Q: An arginine on a loop of the target, a HEPN domain-containing protein from Pseudomonadota, sits among the charged side chains of a minibinder.

The target sequence is: MAGLSAENRYDAAYKAIMQLSMLALHANGYRTLTSKPGRHQTAIQTLAQTVQWPAEKIWPLDALRKQRNLADYSGDVVPDSAVNACLENAIALRAHVHAWLQVNKPALLP

The starting binder is: MSLEEERDRTVEELNRRLRAELGEDYPPVSPSDPKFIPDVGQDSEFRELFEDFLTGRSGFRVLDEYERQ

Backbone model:
């Protein structure tokens, strides 16, 4: 099953990071234009403003974006350590965004 | 003030904060002229993202699976 491969797990975890970043923008009344290049970079880089993600933690997320782009270009196998790093960052961001919503936009939560 | 003026001020504020925190080596932050959404709860794109987030679908499914292991 393709969902068990390291590449598929990396892509899913990275998609979660993107969904969280876009959710943070939308919760603040904004979203990136779908046709603009760099929308993933914009979504990640605005996390410090939208949900007060620590600025020093932006760099690791941007590195994951660059890693994903390199893997797509080269076709190289994604190591398990990179998959785990992506998953751990995605989990941390998910918890942070949920906590932000509880404080700043509680009406949106059930 | 108009919704356009409020949007422009917010975008300018976001760019100022990002430059201060990430430095000028990164491209200027532009939520690429994000649309101002005054009632986020009625925006269908937000509702889809939010449903995935709340129910653990799409990319979020792999996080729940990882945590169970």

How do they fit together?

A: That arginine, target R31, forms salt bridges with binder D43 and E45. The binder's first helix lies against target Y30 and Q49, its second against target L23 and H26, and its third against target A16, I91 and R94. All structures and outcomes here are computed, not measured. Each trial edits the reference, meaning the best binder so far.

Q: Binder loop residue K35 sits near the like charge of target R31. Does the binder attach better after K35E?

A: Yes, it is predicted to attach better. E35 forms a salt bridge and a backbone hydrogen bond with target R31 and touches target L33. Turning repulsion into attraction probably explains the gain. This becomes the reference.

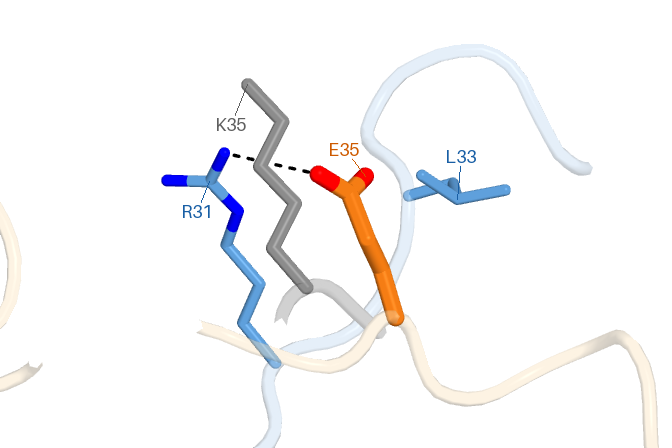
K35E beside target R31 and L33, with the old side chain gray, the new one orange and target residues blue. Only one of the repeated predictions is pictured each time, with dashes for its possible hydrogen bonds; the description keeps to bonds found in a majority of the models.

Q: L22, in the binder's first helix, rests on target W59. If we make L22R, do we lose affinity?

A: Yes, predicted affinity falls sharply, and the edit is dropped. No reliable bound arrangement emerges, so the cause is uncertain, though arginine may fit the tryptophan less well than leucine does.

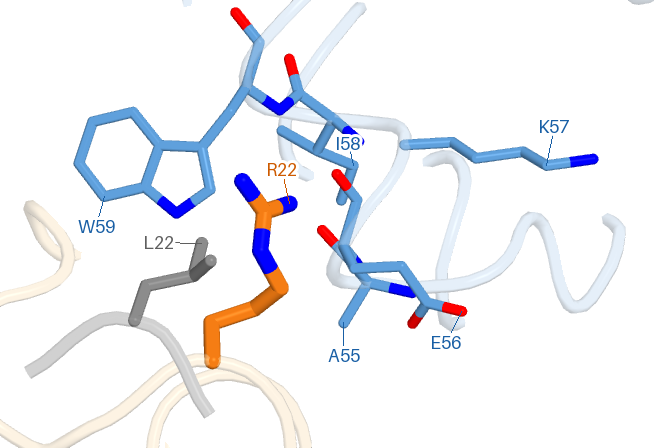
L22R, laid onto the earlier design's pose, near target A55, E56 and W59.

Q: E67, in the third helix, touches target I91 and pairs with target R94. What would you expect from E67Y?

A: Expect much weaker binding, so the reference stands. The variant cannot be placed with confidence. Tyrosine cannot make the salt bridge, which may be the cause.

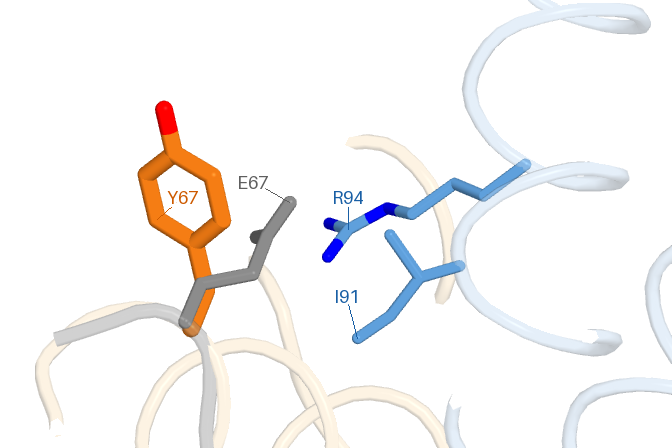
E67Y beside target I91 and R94.

Q: Binder loop residue P34 lies against target Y30. Does P34D improve attachment?

A: No, the modelled binder attaches less well, and P34 stays. The binder shifts on the target, and D34 finds no lasting partner. A charged group seems a poor substitute for proline's nonpolar ring here.

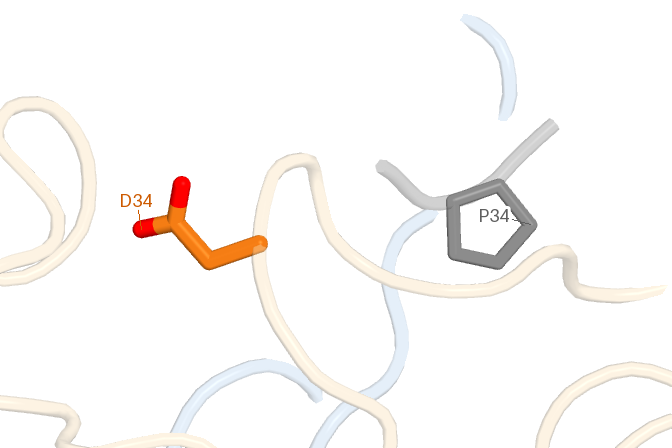
P34D, with the old binder laid onto the new pose.

Q: If that same proline on target Y30 undergoes P34L, do we lose affinity?

A: No, we gain predicted affinity, and this is the new reference. L34 reaches target L25. Together with the aspartate result, that suggests the spot prefers a hydrophobic side chain.

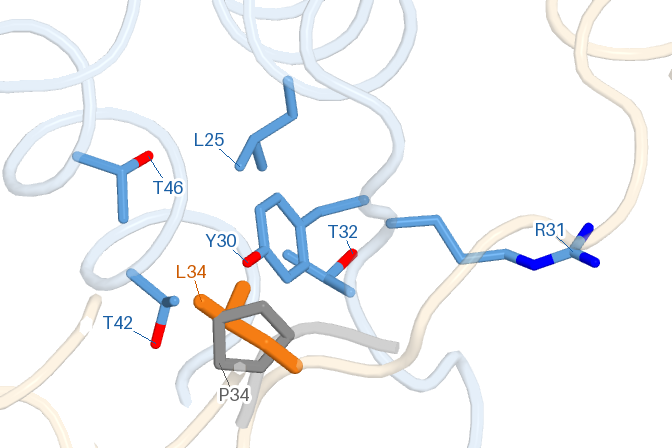
P34L among target L25, Y30, T42 and T46.

Q: F46, in the second helix, nestles among target L23, H26, A27 and L108. What should F46P do?

A: Expect weaker binding, so it is not kept. P46 touches only target H26. The smaller side chain probably leaves a hydrophobic patch uncovered, and proline may also strain the helix.

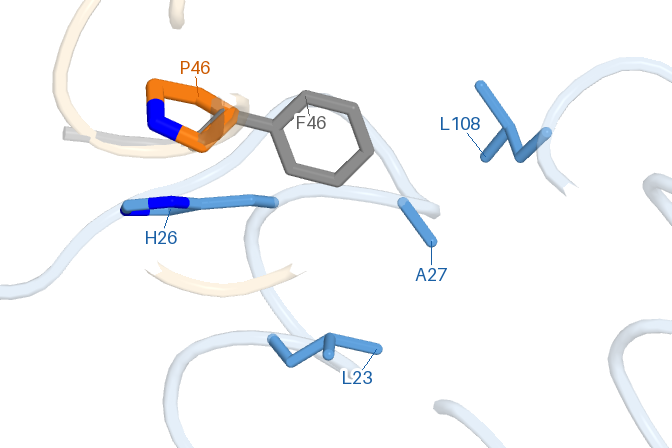
F46P with target L23, H26, A27 and L108.

Q: G59, at the start of the third helix, grazes target A12, K15, A16 and Q19. Does the binder hold better with G59P?

A: No, it is predicted to hold about as before, and G59 stays. Proline sits more closely against those residues, but binder S58 loses its hydrogen bonds to target K15 and Q19. The effects may cancel.

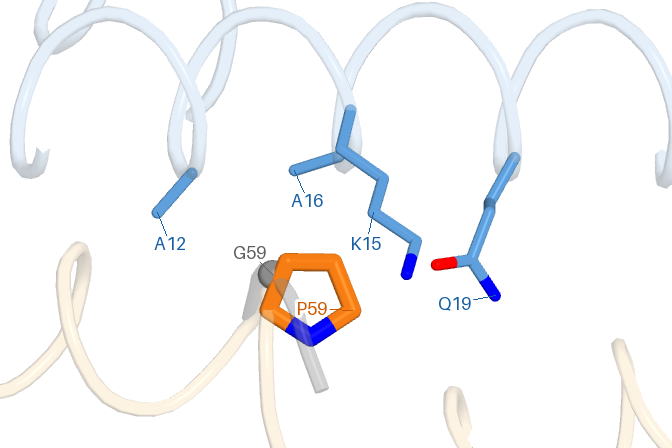
G59P facing target A12, K15, A16 and Q19.

Q: Binder loop residue S32 hydrogen-bonds to target K36 through both backbone and side chain. Does S32D cost affinity?

A: No, computed affinity is kept, and the reference is unchanged. Only the backbone bond remains, and no salt bridge appears despite the opposite charges. The serine hydroxyl seems to add little.

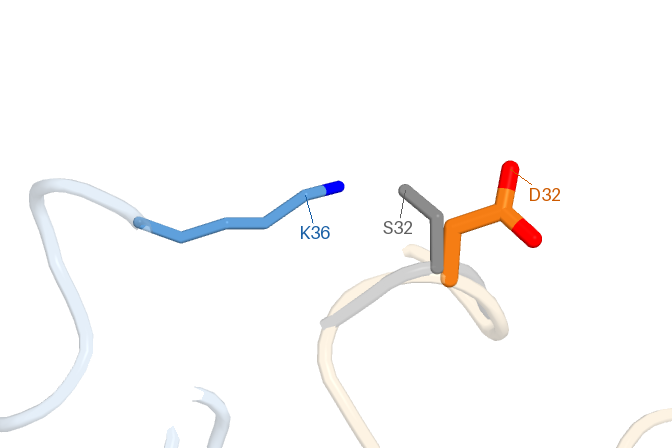
S32D beside target K36.

Q: T10, in the first helix, only brushes target Y30. What would you expect from T10F?

A: Expect much stronger binding. F10 presses against target Y30, Q49 and T50, so the large ring probably fills space that threonine leaves open. This becomes the reference.

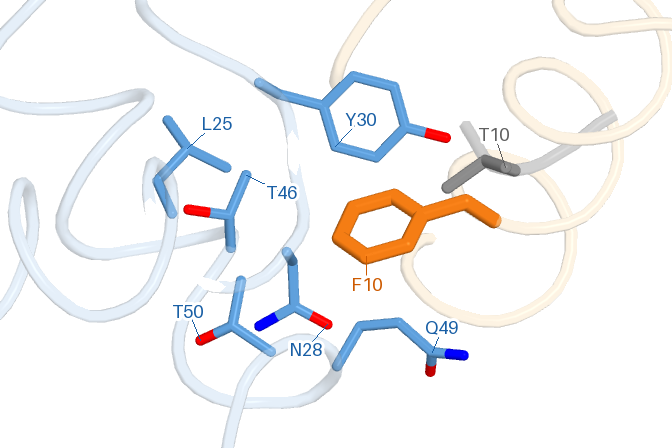
T10F among target L25, Y30, Q49 and T50.

Q: One turn along, binder L14 contacts target Q45, T46, A48 and Q49. Does L14F make it attach better?

A: No, predicted attachment is far weaker, and L14 stays. F14 keeps target Q45 and Q49 but loses T46 and A48, while binder V29 leaves target Q45. A flat, bulky ring apparently fits poorly where branched leucine sits.

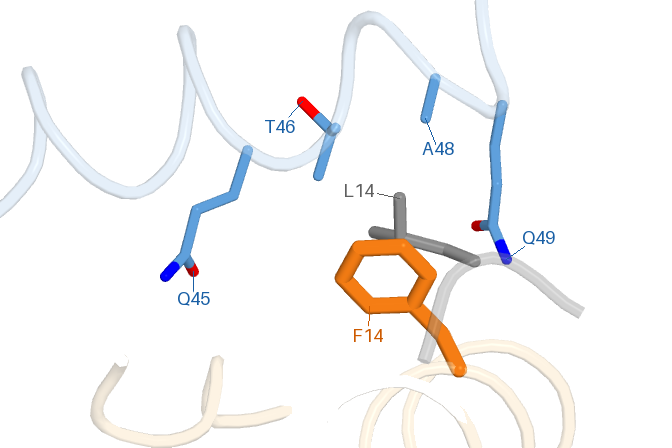
L14F against target Q45, T46, A48 and Q49.

Q: Binder loop residue G41 has no consistent contact with the target. Do we lose affinity with G41A?

A: No, modelled affinity holds, and the reference stands. Alanine finds no partner either, which probably explains why the added methyl matters so little.

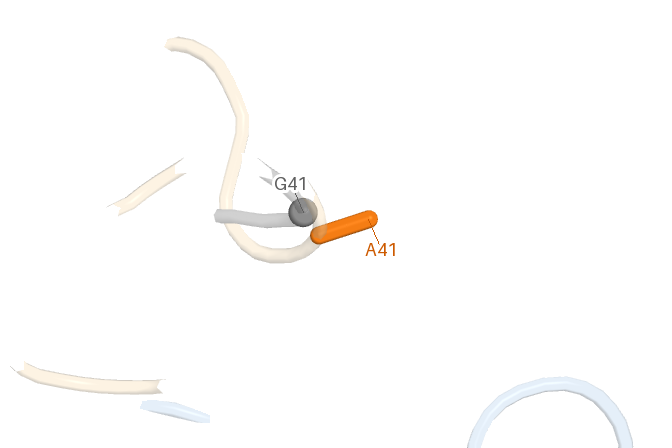
G41A in the binder's loop.

Q: Binder E13 skims target Q49, binder F36 lies on target Y30, and binder F50 meets target L23, L108 and L109. What do you expect from E13A+F36P+F50L?

A: Expect stronger binding, and all three edits enter the reference. A13 and P36 keep their predecessors' contacts, while L50 retains only target L23. Binder E6 and R7 gain backbone hydrogen bonds to target Y30, and binder R17 settles on target A48. The first helix may be seated better, but no single edit can take the credit.

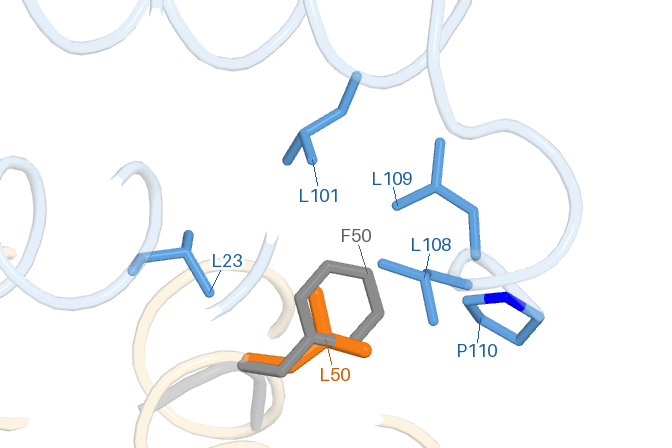
F50L near target L23, L108 and L109.

Q: Binder R17 hydrogen-bonds to target Q49 and the backbone of target A48. Binder E45 touches target H26 and pairs with target R31, and binder D52 hydrogen-bonds to target Q19. Is attachment better after R17K+E45G+D52N?

A: No, the prediction is about as before, so none is adopted. K17 and N52 preserve the hydrogen bonds. G45 gives up the salt bridge, but binder E35 regains its own with target R31, perhaps compensating.

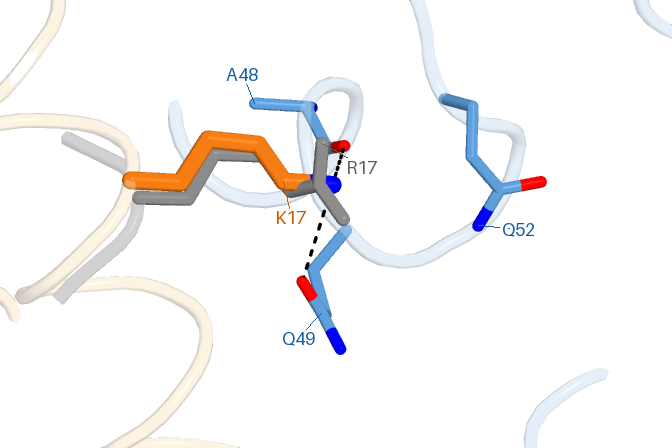
R17K near target A48, Q49 and Q52.

Q: Binder loop residue Y26 leans on target Q45 and W59. If we make Y26L, does affinity fall?

A: No, predicted affinity is kept, and Y26 stays. Leucine touches the same residues, suggesting that this contact does not need an aromatic ring.

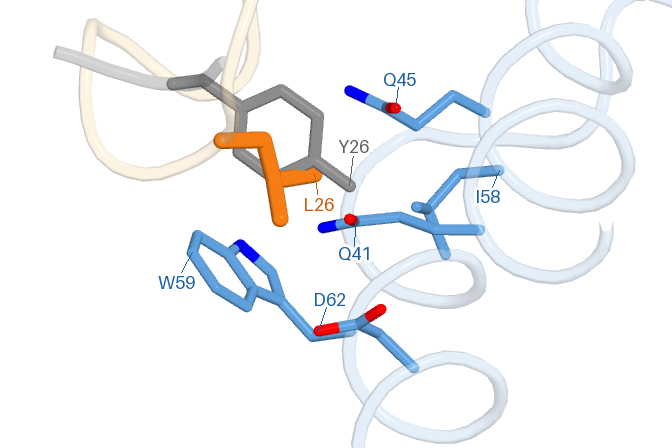
Y26L beside target Q45 and W59.

Q: Binder S32 still hydrogen-bonds to target K36. What would S32K do?

A: Expect roughly unchanged binding, with no new reference. K32 loses the bond and makes only glancing contact with target L33 and K36. As with aspartate, the serine's bond looks dispensable.

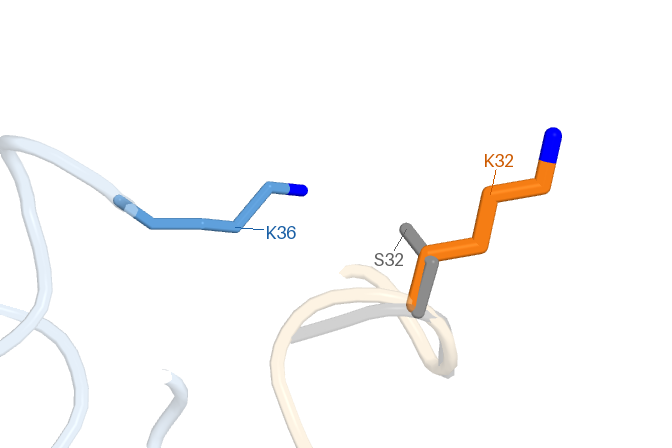
S32K beside target K36.

Q: Given binder R17's bonds to target A48 and Q49, does R17K alone improve attachment?

A: No, computed attachment is about the same, and R17 stays. Lysine keeps the packing and backbone bond at target A48 but here loses the bond to target Q49, which therefore seems to contribute little.

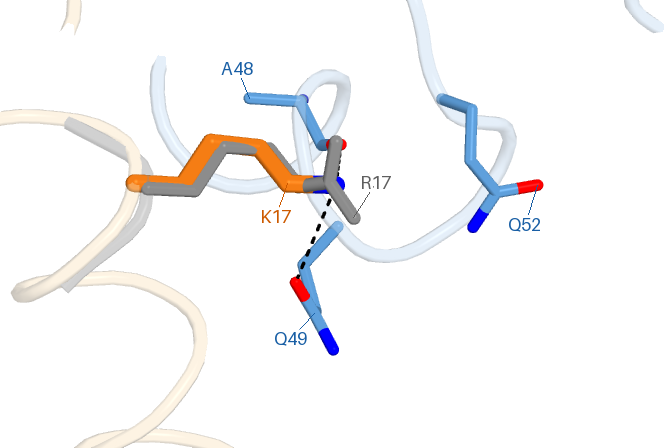
R17K with target A48, Q49 and Q52.

Q: Binder P27 bonds through its backbone to target Q45. Binder L34 touches target L25, Y30 and T46, and binder F46 touches target L23, H26, A27 and L108. Do we lose affinity with P27Q+L34E+F46I?

A: Yes, predicted affinity falls, and the reference stands. Q27 and I46 keep those contacts, but E34 retains only target Y30, and binder Y26 leaves target W59. A penalty for charge at position 34 would agree with P34D, although this trial cannot separate the edits.

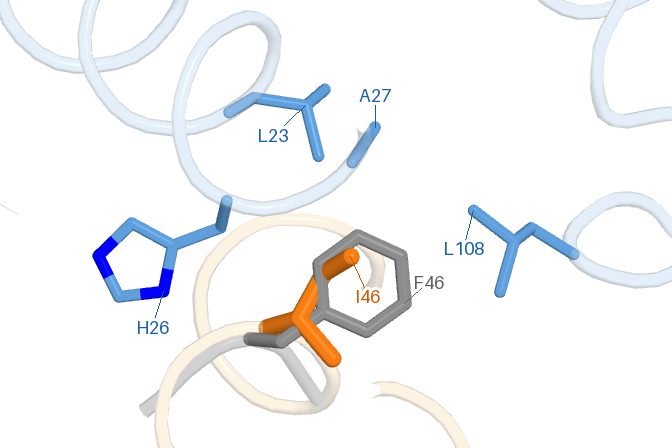
F46I with target L23, H26, A27 and L108.

Q: Binder L22 rests on target A55 and W59, binder E45 meets target H26 and R31, and binder F60 lies among target A16, Q19, L20 and R94. What would you expect from L22K+E45K+F60Y?

A: Expect little change in binding, so the edits are left out. K22 still touches target W59, and Y60 keeps the phenylalanine's contacts. K45 loses the salt bridge to target R31 as binder E35 picks one up. Since lysine is tolerated at position 22 here, positive charge alone is unlikely to explain L22R.

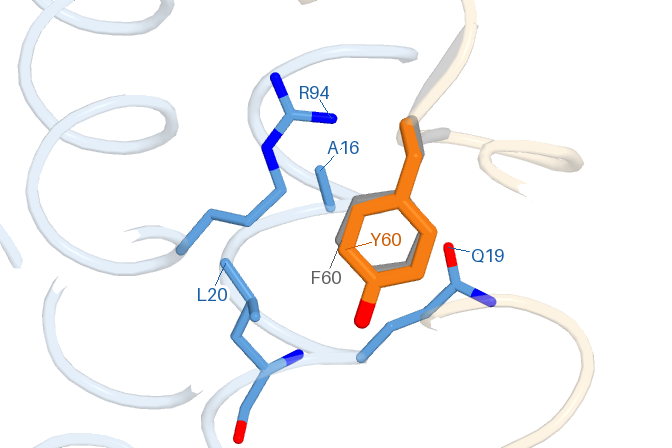
F60Y among target A16, Q19, L20 and R94.

Q: Which design comes out best overall?

A: The one carrying T10F+E13A+P34L+K35E+F36P+F50L, which is predicted to bind far better than the start.

Its sequence is: MSLEEERDRFVEALNRRLRAELGEDYPPVSPSDLEPIPDVGQDSEFRELLEDFLTGRSGFRVLDEYERQ

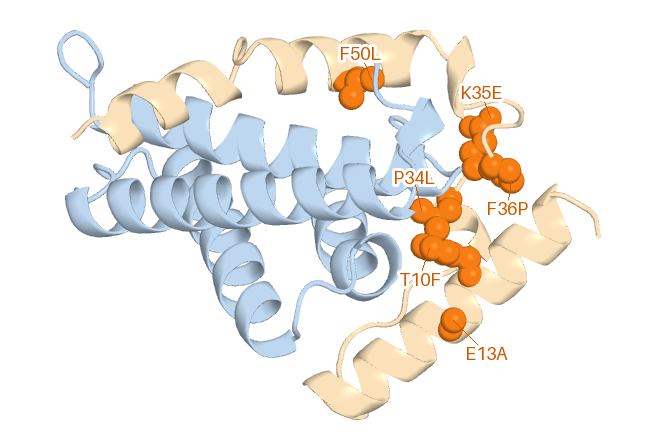
The whole final complex, with the target pale blue, the binder pale orange and side chains that differ from the start as orange spheres.

Q: What does this target want from a binder?

A: The predictions favor hydrophobic cover around target L25 and Y30, supplied by phenylalanine at binder position 10 and leucine at 34, with an acidic residue at 35 facing target R31. They also favor keeping binder L14 against target T46 and Q49, binder F46 over target L23 and H26, and binder E67 paired with target R94. Binder L49, F53, L63 and Y66 extend the modelled packing, though no trial tests them.

The predictions disfavor phenylalanine at binder position 14, arginine at 22, an acid at 34, proline at 46 and tyrosine at 67. Binder positions 17, 26, 32, 41 and 59 accept the substitutions tried without clear gain. Added bulk appears to help where the target has nonpolar surface to spare, and can hurt where the existing side chain already fits.